Researcher: The target is small ribosomal subunit protein bS6 from an unclassified Candidatus Omnitrophota, possibly just one domain of it: MKKYEGLFIFPPEITGESHKDPAAEIVKWIEKFQGKVIQKTDLGKKKLGHMIRKYKDGRTFVFEFEMDPSRAQDFRKELELQENLLRYMVSIPAKKPALPPLPVTPSVTSKA

The starting binder is a nanobody: DVQLVESGGGLVNPGGSLRLSCAASGRTSSIKISGWFRQAPGKEREFVVAINIDGNTRDAVSLEGRFTISRDNAKNTVYLQINSLRPEDTAVYYCASLSYNLRFVFRFAEVYDYWGQGTLVTVSS

Modelled complex:
């Protein structure tokens, strides 16, 4: 089990009577791959740096979770299949550093 | 609420240096991460550098260490030192603040709560 930090962006709230909770979806996806949610943060609607599938804004969530690295690749592949997910970015697990903060090594998948 | 005001932009020669300032006011105790972004004409806003409350910094690797962030807690001000300026550094520079202590995703503009209006840096050719 390693710690991960993920950024997940959904379409802005779709007007209608019944909406799936994006945070609950992310929890289900993490748990499907035997992950454990440590913390979730709903950042609300944020402006995107560029338009993704006609959207200029997105419902933005940050999750801290644990997952076996052997499952994390399959988790990322599953995220790539999610049509309601505009964008995601999941960190690569840190090596044990002599000093705290991690080098920049982003993993990014764009579906726009 | 947090208000951020950048200053220090202007016209500089290639190879020169410039220091930008970002003064914070309002609920400044809520700030956990301060960051600098930039946006060149016709380009997306890109991450430059950030500093957290512990003083740890991370910069964009593509910028080759030419950008250094520092903070003066007494003045609630964050600085961006830009060295060895190149024409491609011409952009509007924005400071931003974030109320969550994040380890990785602070590199993405979408997580930031408050933004300044920006200050223009022009590097002549």
């Amino acid at each position: 089990m390693k710690k991960y930090e993920g950024l997940f962006i959904f379409p802005p709230e779709i007007t209608g009577e019944s909406h799936k909770d994006p945070a609950a979806e992310i929890v289900k996806w993490i748990e499907k791959f035997q992950g454990k949610v440590i913390q979730k943060t709903d950042l609300g609607k944020k402006k995107l740096g560029h338009m993704i599938r006609k959207y200029k804004d997105g419902r933005t969530f940050v999750f801290e979770f644990e997952m076996d690295p052997s499952r994390a690749q399959d988790f990322r592949k599953e995220l790539e299949l999610q049509e309601n997910l505009l964008r995601y970015m999941v960190s690569i697990p840190a090596k044990k550093p002599a000093l705290p903060p991690l080098p920049v090594t982003p993993s990014v998948t764009s579906k726009a | 609420d947090v208000q951020l005001v950048e200053s220090g932009g202007g016209l500089v020669n290639p190879g020169g240096s410039l220091r930008l300032s970002c003064a914070a006011s309002g609920r400044t105790s809520s700030i956990k991460i301060s960051g600098w972004f930039r946006q060149a004409p016709g380009k997306e806003r890109e991450f430059v550098v950030a500093i957290n409350i512990d003083g740890n910094t991370r910069d964009a690797v593509s910028l080759e260490g030419r950008f250094t962030i520092s903070r003066d807690n007494a003045k609630n001000t964050v600085y961006l030192q830009i060295n060895s300026l190149r024409p491609e550094d011409t952009a509007v520079y924005y400071c931003a603040s974030l109320s969550y202590n994040l380890r990785f995703v602070f590199r993405f503009a979408e997580v930031y709560d408050y933004w300044g209006q920006g200050t223009l840096v022009t590097v002549s050719s």

How does it sit?

Modeller: The structures and every effect on binding come from a prediction model, not from experiments. Numbering is sequential along each chain, with no antibody scheme.

The nanobody lays CDR3 across the target's strands. Binder Tyr100, Leu102, Phe104, Val105, Phe108 and Val111 cover a largely hydrophobic surface that includes target Leu7, Leu43, Val62 and Met89. The backbone of binder residues 103 to 105 hydrogen-bonds to target Glu5, while binder Glu110 and Asp113 form salt bridges with target Arg87 and Lys46, respectively. Outside CDR3, binder Glu44 meets target His50, and binder Asn56 meets target Pro101.

Researcher: Round 1 makes two edits in the binder's CDR3, p.Phe104Tyr and p.Glu110Val. What happens?

Modeller: The pair is predicted to boost binding, and becomes the parent sequence for further edits. Tyr104 keeps the phenylalanine's contacts with target Glu5 and Ser91. In a shifted pose, Val110 gives up the salt bridge to target Arg87, stays against Ile9 and Leu48, and adds Lys46. A nonpolar side chain may suit those greasy neighbours, but the two edits' effects cannot be separated.

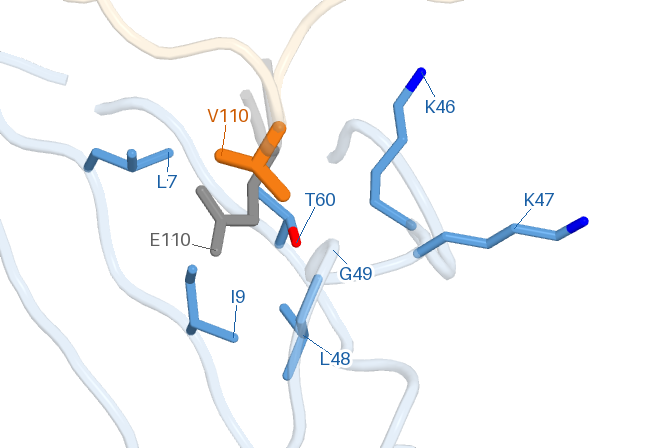
The p.Glu110Val edit near target Ile9, Lys46 and Leu48, with the old side chain gray, the new one orange and target residues blue, as in all close-ups. These views use one predicted model apiece and draw its polar contacts as dashes; the discussion ignores those that don't recur across predictions.

Researcher: What about p.Val111Leu with p.Tyr112Glu in round 2?

Modeller: They are predicted to diminish binding sharply, so the parent sequence stays. Binder Val111 rests on target Leu7 and Leu43, and Tyr112 only grazes target Lys46. The variant cannot be placed with confidence, which leaves no new contacts to interpret and no way to tell which edit is responsible.

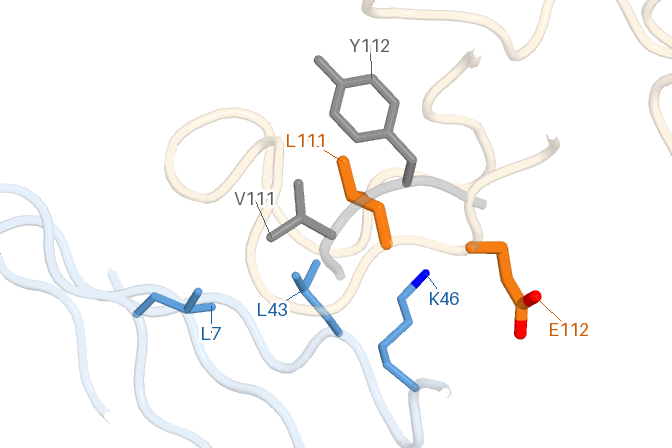
The p.Val111Leu and p.Tyr112Glu variant laid onto the earlier pose, beside target Leu7, Leu43 and Lys46.

Researcher: Round 3 combines p.Leu102Ile and p.Arg103Tyr.

Modeller: Predicted binding is about the same, and neither edit is kept. The pose shifts, and binder residue 102 moves from target Val62 to Glu5. Tyr103 loses the arginine's salt bridge to target Glu64, but also ends its like-charge encounter with target Lys3. It lies against Lys3 and Glu5 and hydrogen-bonds to the target backbone at Tyr4 and Glu5. Gains and losses may cancel.

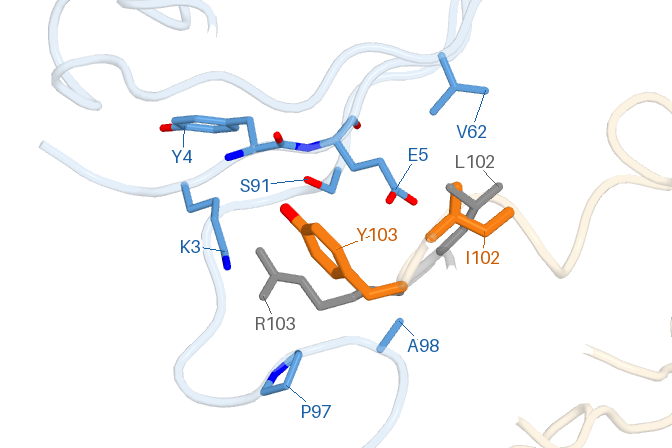
The p.Arg103Tyr and p.Leu102Ile edits near target Lys3, Tyr4, Glu5 and Val62, with the old binder laid onto the new pose.

Researcher: And p.Arg103Gln alone, in round 4?

Modeller: Again the prediction hardly moves, and the parent sequence stands. Neutral Gln103 has neither the attraction to target Glu64 nor the repulsion from target Lys3, yet its backbone still bonds to target Glu5 in the shifted pose. The positive charge seems dispensable here.

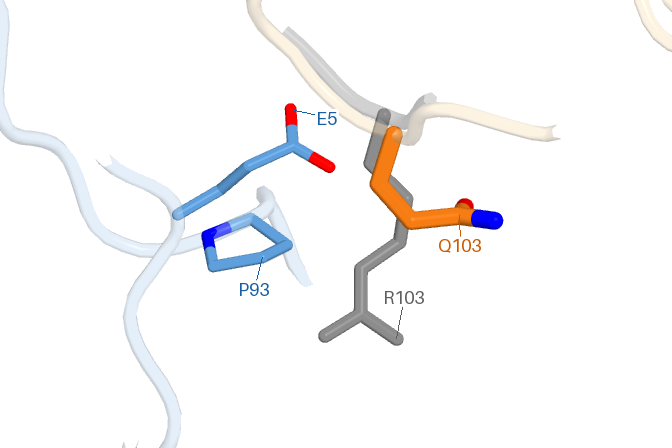
The p.Arg103Gln edit near target Glu5 and Pro93, with the old binder laid onto the new pose.

Researcher: How do p.Val110Ile and p.Tyr112Phe fare in round 5?

Modeller: Together they are predicted to diminish binding, and are dropped. Ile110 keeps target Ile9 but exchanges Lys46 and Leu48 for Arg87. New backbone hydrogen bonds join binder Ile110 to target Gly49 and binder Phe112 to target Lys47. The pose shifts, however, and despite some new packing, binder Val105, Phe108 and Val111 lose target Val62, Leu7 and Leu43, respectively. The new bonds may not repay that disturbance.

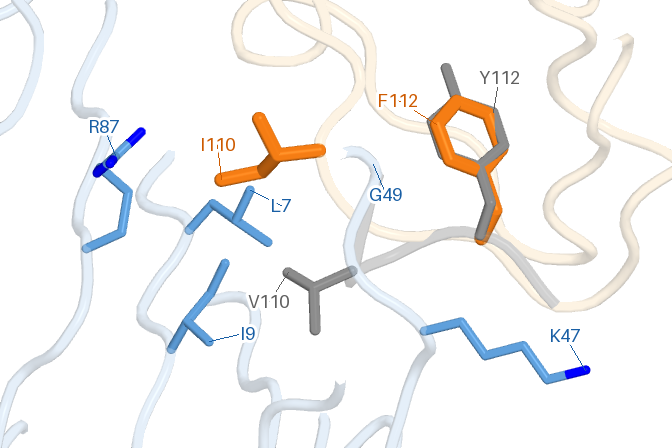
The p.Val110Ile and p.Tyr112Phe edits near target Ile9, Lys47, Gly49 and Arg87, with the old binder laid onto the new pose.

Researcher: Round 6 tries p.Phe108Leu.

Modeller: That leaves predicted binding essentially level, so Phe108 stays. Leucine covers the same target residues, Leu7 and Met89, and binder Tyr104 now reaches Met89 too. This spot appears to accept a hydrophobic side chain with or without a ring.

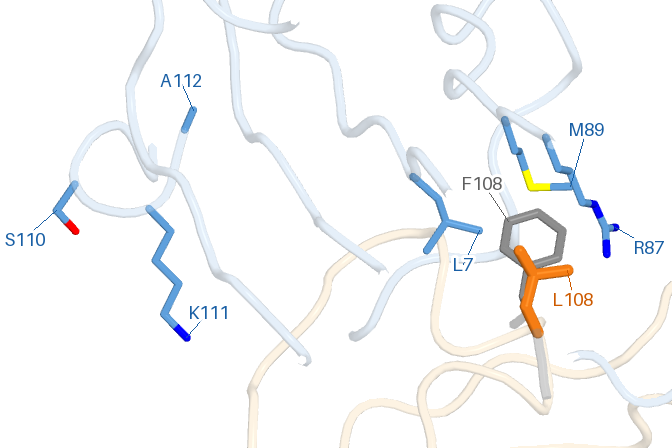
The p.Phe108Leu edit beside target Leu7 and Met89.

Researcher: What does p.Tyr104Trp do in round 7?

Modeller: It is predicted to boost binding, and joins the parent sequence. Trp104 retains the backbone bond to target Glu5 and the packing against Glu5 and Ser91, while extending over Met89 and Val90. With a shift in pose, binder Val110 also gains target Leu7. Fuller coverage of this strand by an aromatic ring is a plausible reason.

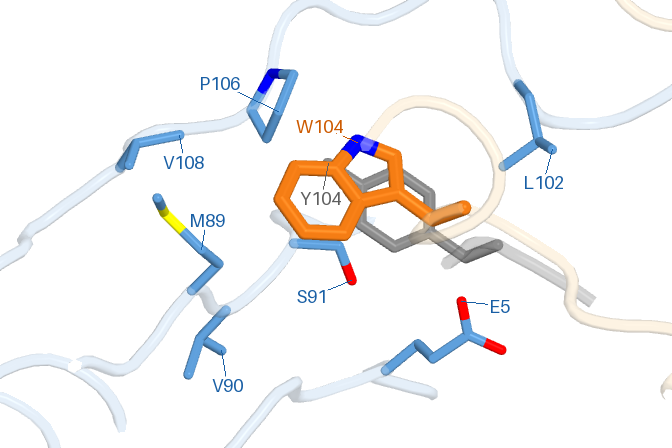
The p.Tyr104Trp edit beside target Glu5, Met89, Val90 and Ser91.

Researcher: Round 8 brings p.Tyr100Arg.

Modeller: Arginine is predicted to diminish binding, so the tyrosine remains. Its ring lies against target Thr41 and Leu43, which Arg100 merely brushes. The pose shifts: binder Glu44 gains target His50, but binder Leu102 leaves target Val62 and Arg103 loses its salt bridge. A flexible, charged chain is probably a poor substitute for a flat ring on this uncharged patch.

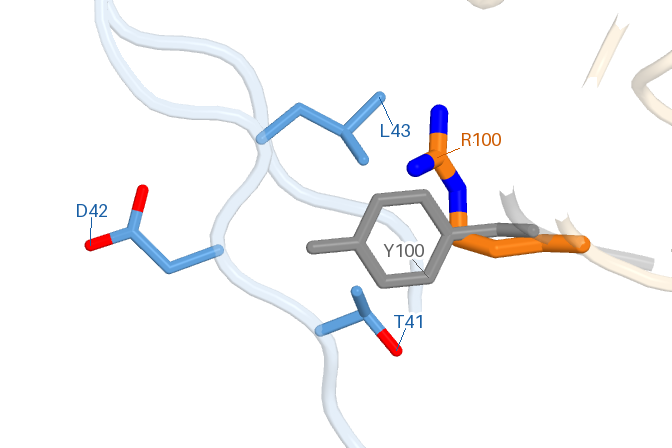
The p.Tyr100Arg edit beside target Thr41, Asp42 and Leu43.

Researcher: And p.Trp104Ser with p.Tyr112Phe, in round 9?

Modeller: This combination is predicted to diminish binding greatly and is set aside. The binder adopts a different pose. Ser104 hydrogen-bonds to target Glu5 and touches Pro93, but the tryptophan's coverage of Met89, Val90 and Ser91 is gone. Binder residue 112 switches its backbone bond from target Lys46 to Lys47. Losing the large ring is a likely cost, although Phe112 could also contribute.

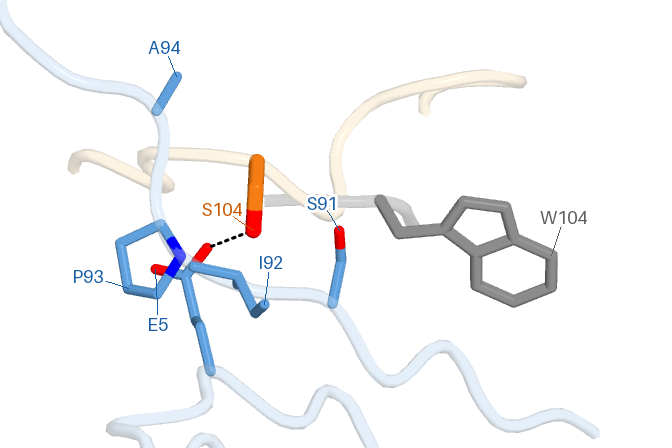
The p.Trp104Ser edit near target Glu5, Ser91 and Pro93, with the old binder laid onto the new pose.

Researcher: Round 10 pairs p.Trp104Phe with p.Val105Ile.

Modeller: They are predicted to diminish binding by a wide margin, and the parent sequence holds. Both residues keep their backbone bonds to target Glu5, but Phe104 packs only against Ser91, and Ile105 loses the valine's contact with target Leu7. In the shifted pose, binder Leu102 leaves target Val62 and the Arg103 salt bridge breaks. The smaller ring, the bulkier neighbour or both could be unsettling the loop.

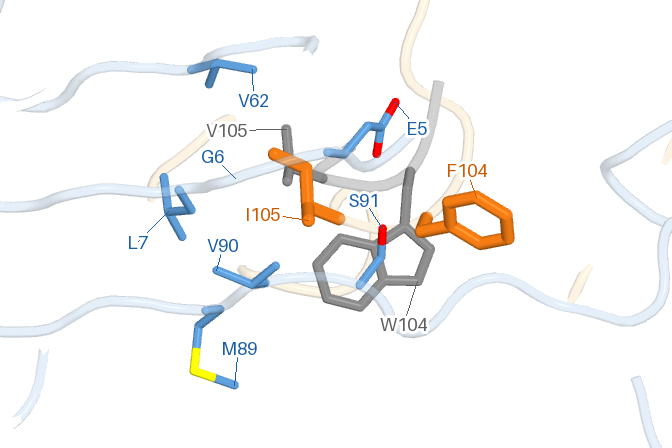
The p.Trp104Phe and p.Val105Ile edits near target Glu5, Leu7, Val62 and Ser91.

Researcher: What comes of p.Phe106Asn in round 11?

Modeller: The edit is predicted to diminish binding and is not retained. Binder Phe106 has no stable contact with the target, whereas Asn106 touches target Met89. Yet the pose moves, separating binder Arg103 from target Glu64 and binder Val111 from target Leu7. The phenylalanine may help shape CDR3 from outside the interface.

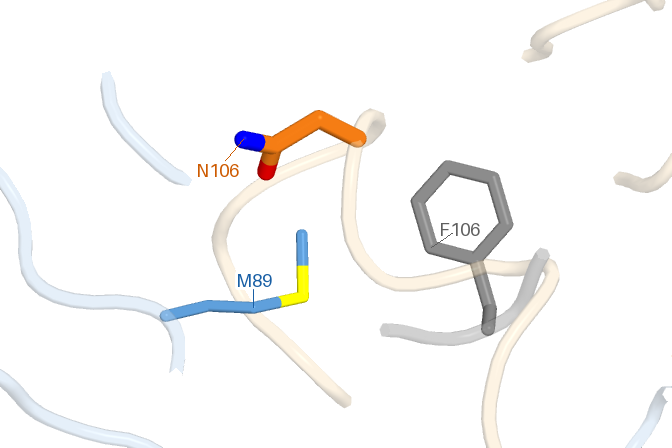
The p.Phe106Asn edit near target Met89, with the old binder laid onto the new pose.

Researcher: Round 12 moves to CDR2 with p.Arg58Lys.

Modeller: No real change in binding is predicted, so Arg58 stays. It only skims target Pro101, and the lysine makes no lasting contact, though binder Glu44 gains target His50. Exchanging one positive side chain for another at the periphery seems to matter little.

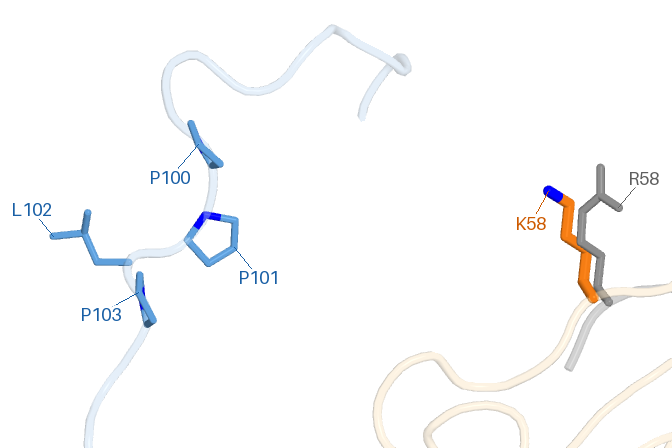
The p.Arg58Lys edit near target Pro100, Pro101 and Leu102.

Researcher: Back in CDR3, what about p.Arg107Tyr in round 13?

Modeller: Tyrosine there is predicted to diminish binding, and the parent sequence is unchanged. Binder Arg107 has no consistent partner on the target, and Tyr107 just grazes target Pro100 as the pose shifts. The contacts do not explain this loss.

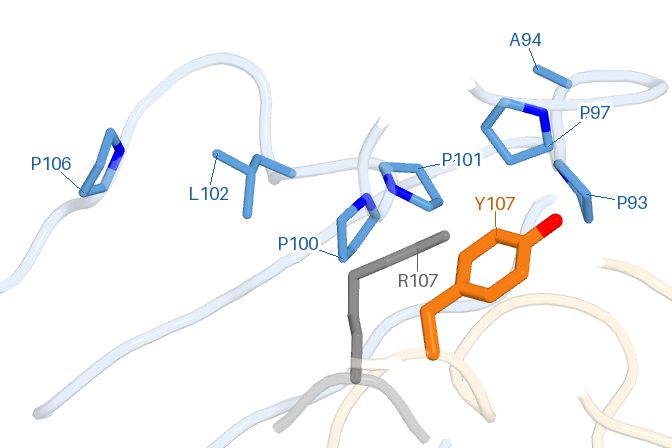
The p.Arg107Tyr edit near target Pro97, Pro100 and Pro101.

Researcher: Round 14 tests p.Arg103Gly.

Modeller: It is predicted to diminish binding, so Arg103 is kept. The backbone bond to target Glu5 survives, but the salt bridge to Glu64 goes, the pose shifts, and binder Val105 leaves target Leu7. Glutamine also lacks that bridge and is tolerated in an earlier parent sequence, so glycine's flexibility may be the greater problem.

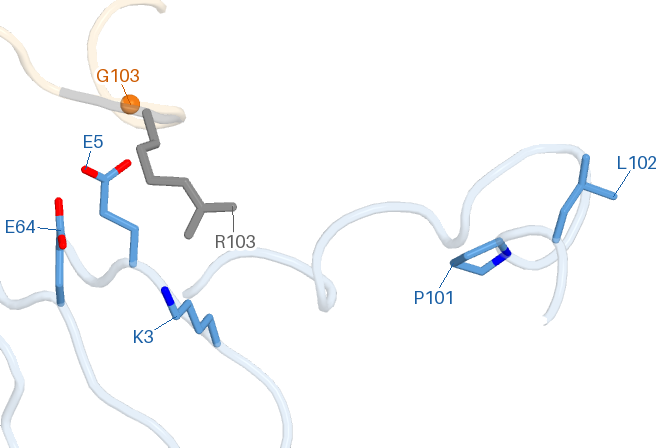
The p.Arg103Gly edit near target Lys3, Glu5 and Glu64.

Researcher: How does p.Val110Pro do in round 15?

Modeller: Proline is predicted to diminish binding severely and is discarded. Binder Val110 touches target Leu7, Ile9 and Lys46, while Pro110, in a shifted pose, retains only Ile9. Its ring constrains the backbone and removes the amide hydrogen, which may keep the loop from settling against the strands.

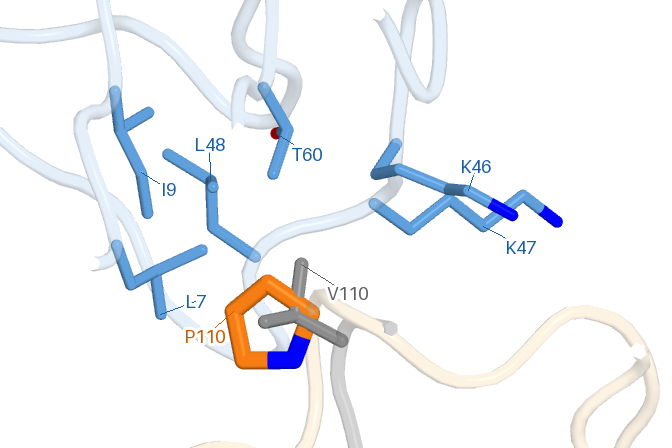
The p.Val110Pro edit beside target Leu7, Ile9 and Lys46.

Researcher: Round 16 introduces p.Leu102Phe.

Modeller: This edit is predicted to boost binding and enters the parent sequence. Where leucine reaches only target Val62, Phe102 spans Thr41, Leu43 and Val62. Binder Val105 and Val111 both lose target Leu7, but the ring's broader coverage of a mostly nonpolar patch apparently outweighs that.

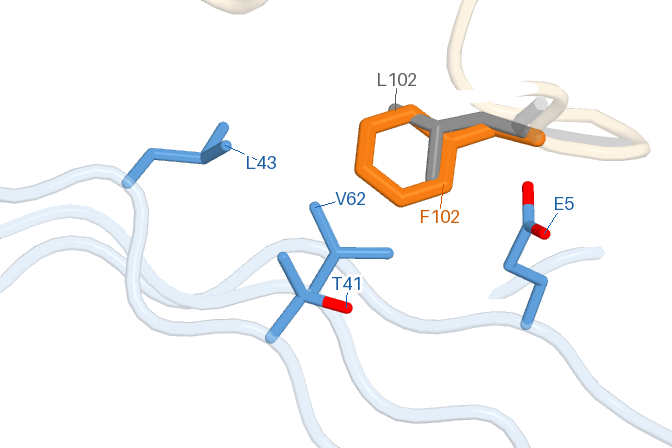
The p.Leu102Phe edit beside target Thr41, Leu43 and Val62.

Researcher: And p.Phe102Tyr in round 17?

Modeller: The added hydroxyl is predicted to diminish binding, so Phe102 remains. Tyr102 keeps target Val62 but trades Thr41 and Leu43 for Glu5. As the pose shifts, binder Tyr100 also leaves Thr41 and Leu43 and bonds to target Glu64, which loses its salt bridge with binder Arg103. A polar tip probably fits this patch poorly, displacing both rings.

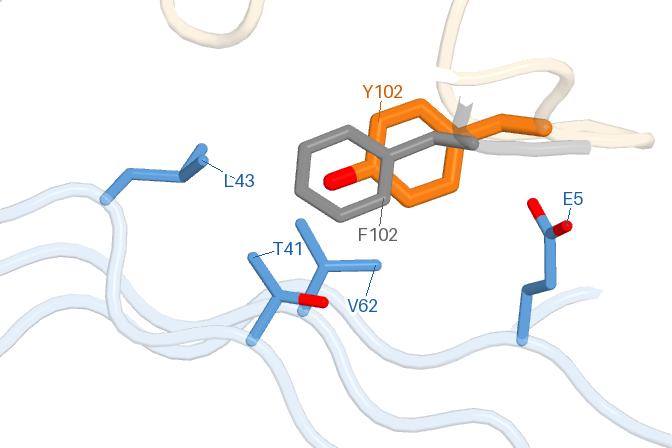
The p.Phe102Tyr edit near target Glu5, Thr41, Leu43 and Val62.

Researcher: Round 18 makes p.Trp104Phe by itself.

Modeller: Predicted binding stays about the same, and Trp104 is retained. Here phenylalanine matches its contacts with target Glu5, Met89, Val90 and Ser91, and binder Val105 regains target Leu7. Tryptophan therefore seems not to be essential. This casts suspicion on Ile105 in round 10, although that variant also has leucine at binder position 102.

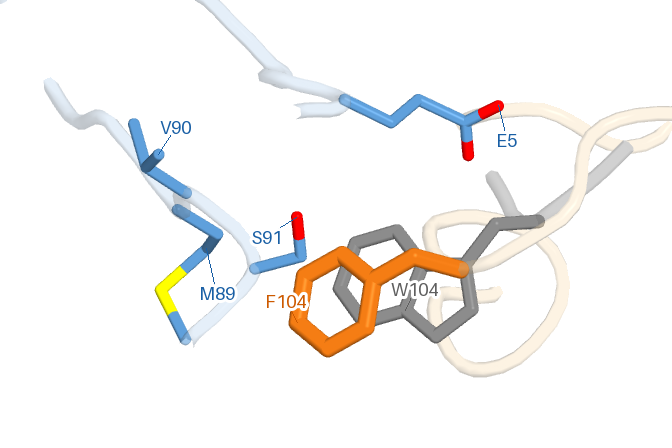
The p.Trp104Phe edit beside target Glu5, Met89, Val90 and Ser91.

Researcher: Which design comes out best overall?

Modeller: The one from round 16, carrying p.Leu102Phe, p.Phe104Trp and p.Glu110Val relative to the start. It is predicted to bind far better than the starting nanobody, with a confidently modelled interface: DVQLVESGGGLVNPGGSLRLSCAASGRTSSIKISGWFRQAPGKEREFVVAINIDGNTRDAVSLEGRFTISRDNAKNTVYLQINSLRPEDTAVYYCASLSYNFRWVFRFAVVYDYWGQGTLVTVSS

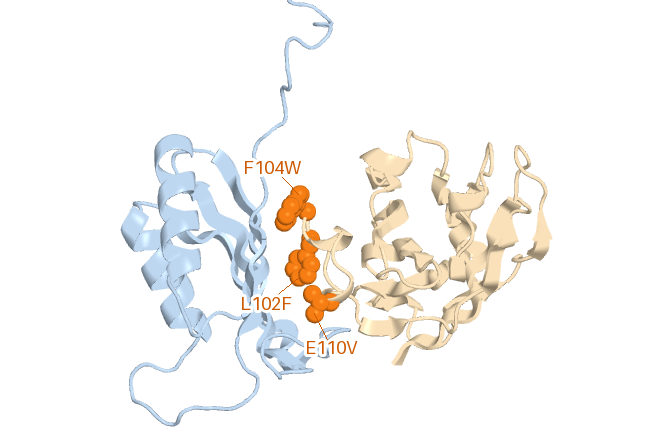
The whole final complex, with the target pale blue, the binder pale orange and side chains that differ from the start as orange spheres.

Researcher: So what does this target want from a binder?

Modeller: The predictions favor a CDR3 that spreads hydrophobic side chains across the target's strands. Binder Tyr100 and Phe102 cover target Thr41 and Leu43, with Phe102 also reaching Val62. Binder position 104 suits tryptophan or phenylalanine over target Met89, Val90 and Ser91, and position 108 takes phenylalanine or leucine against target Leu7 and Met89. Compact valines are the best-supported choice at binder positions 105, 110 and 111, though larger replacements appear only in paired edits.

Around that core, the modelled binder holds target Glu5 through the backbone of residues 103 to 105, and target Lys46 through Asp113 and the backbone of Tyr112. Binder position 103 tolerates glutamine as well as arginine.

The predictions argue against arginine at binder position 100, tyrosine at 102, glycine at 103 and proline at 110. They also favor keeping binder Phe106 and Arg107, even though neither makes steady contact with the target.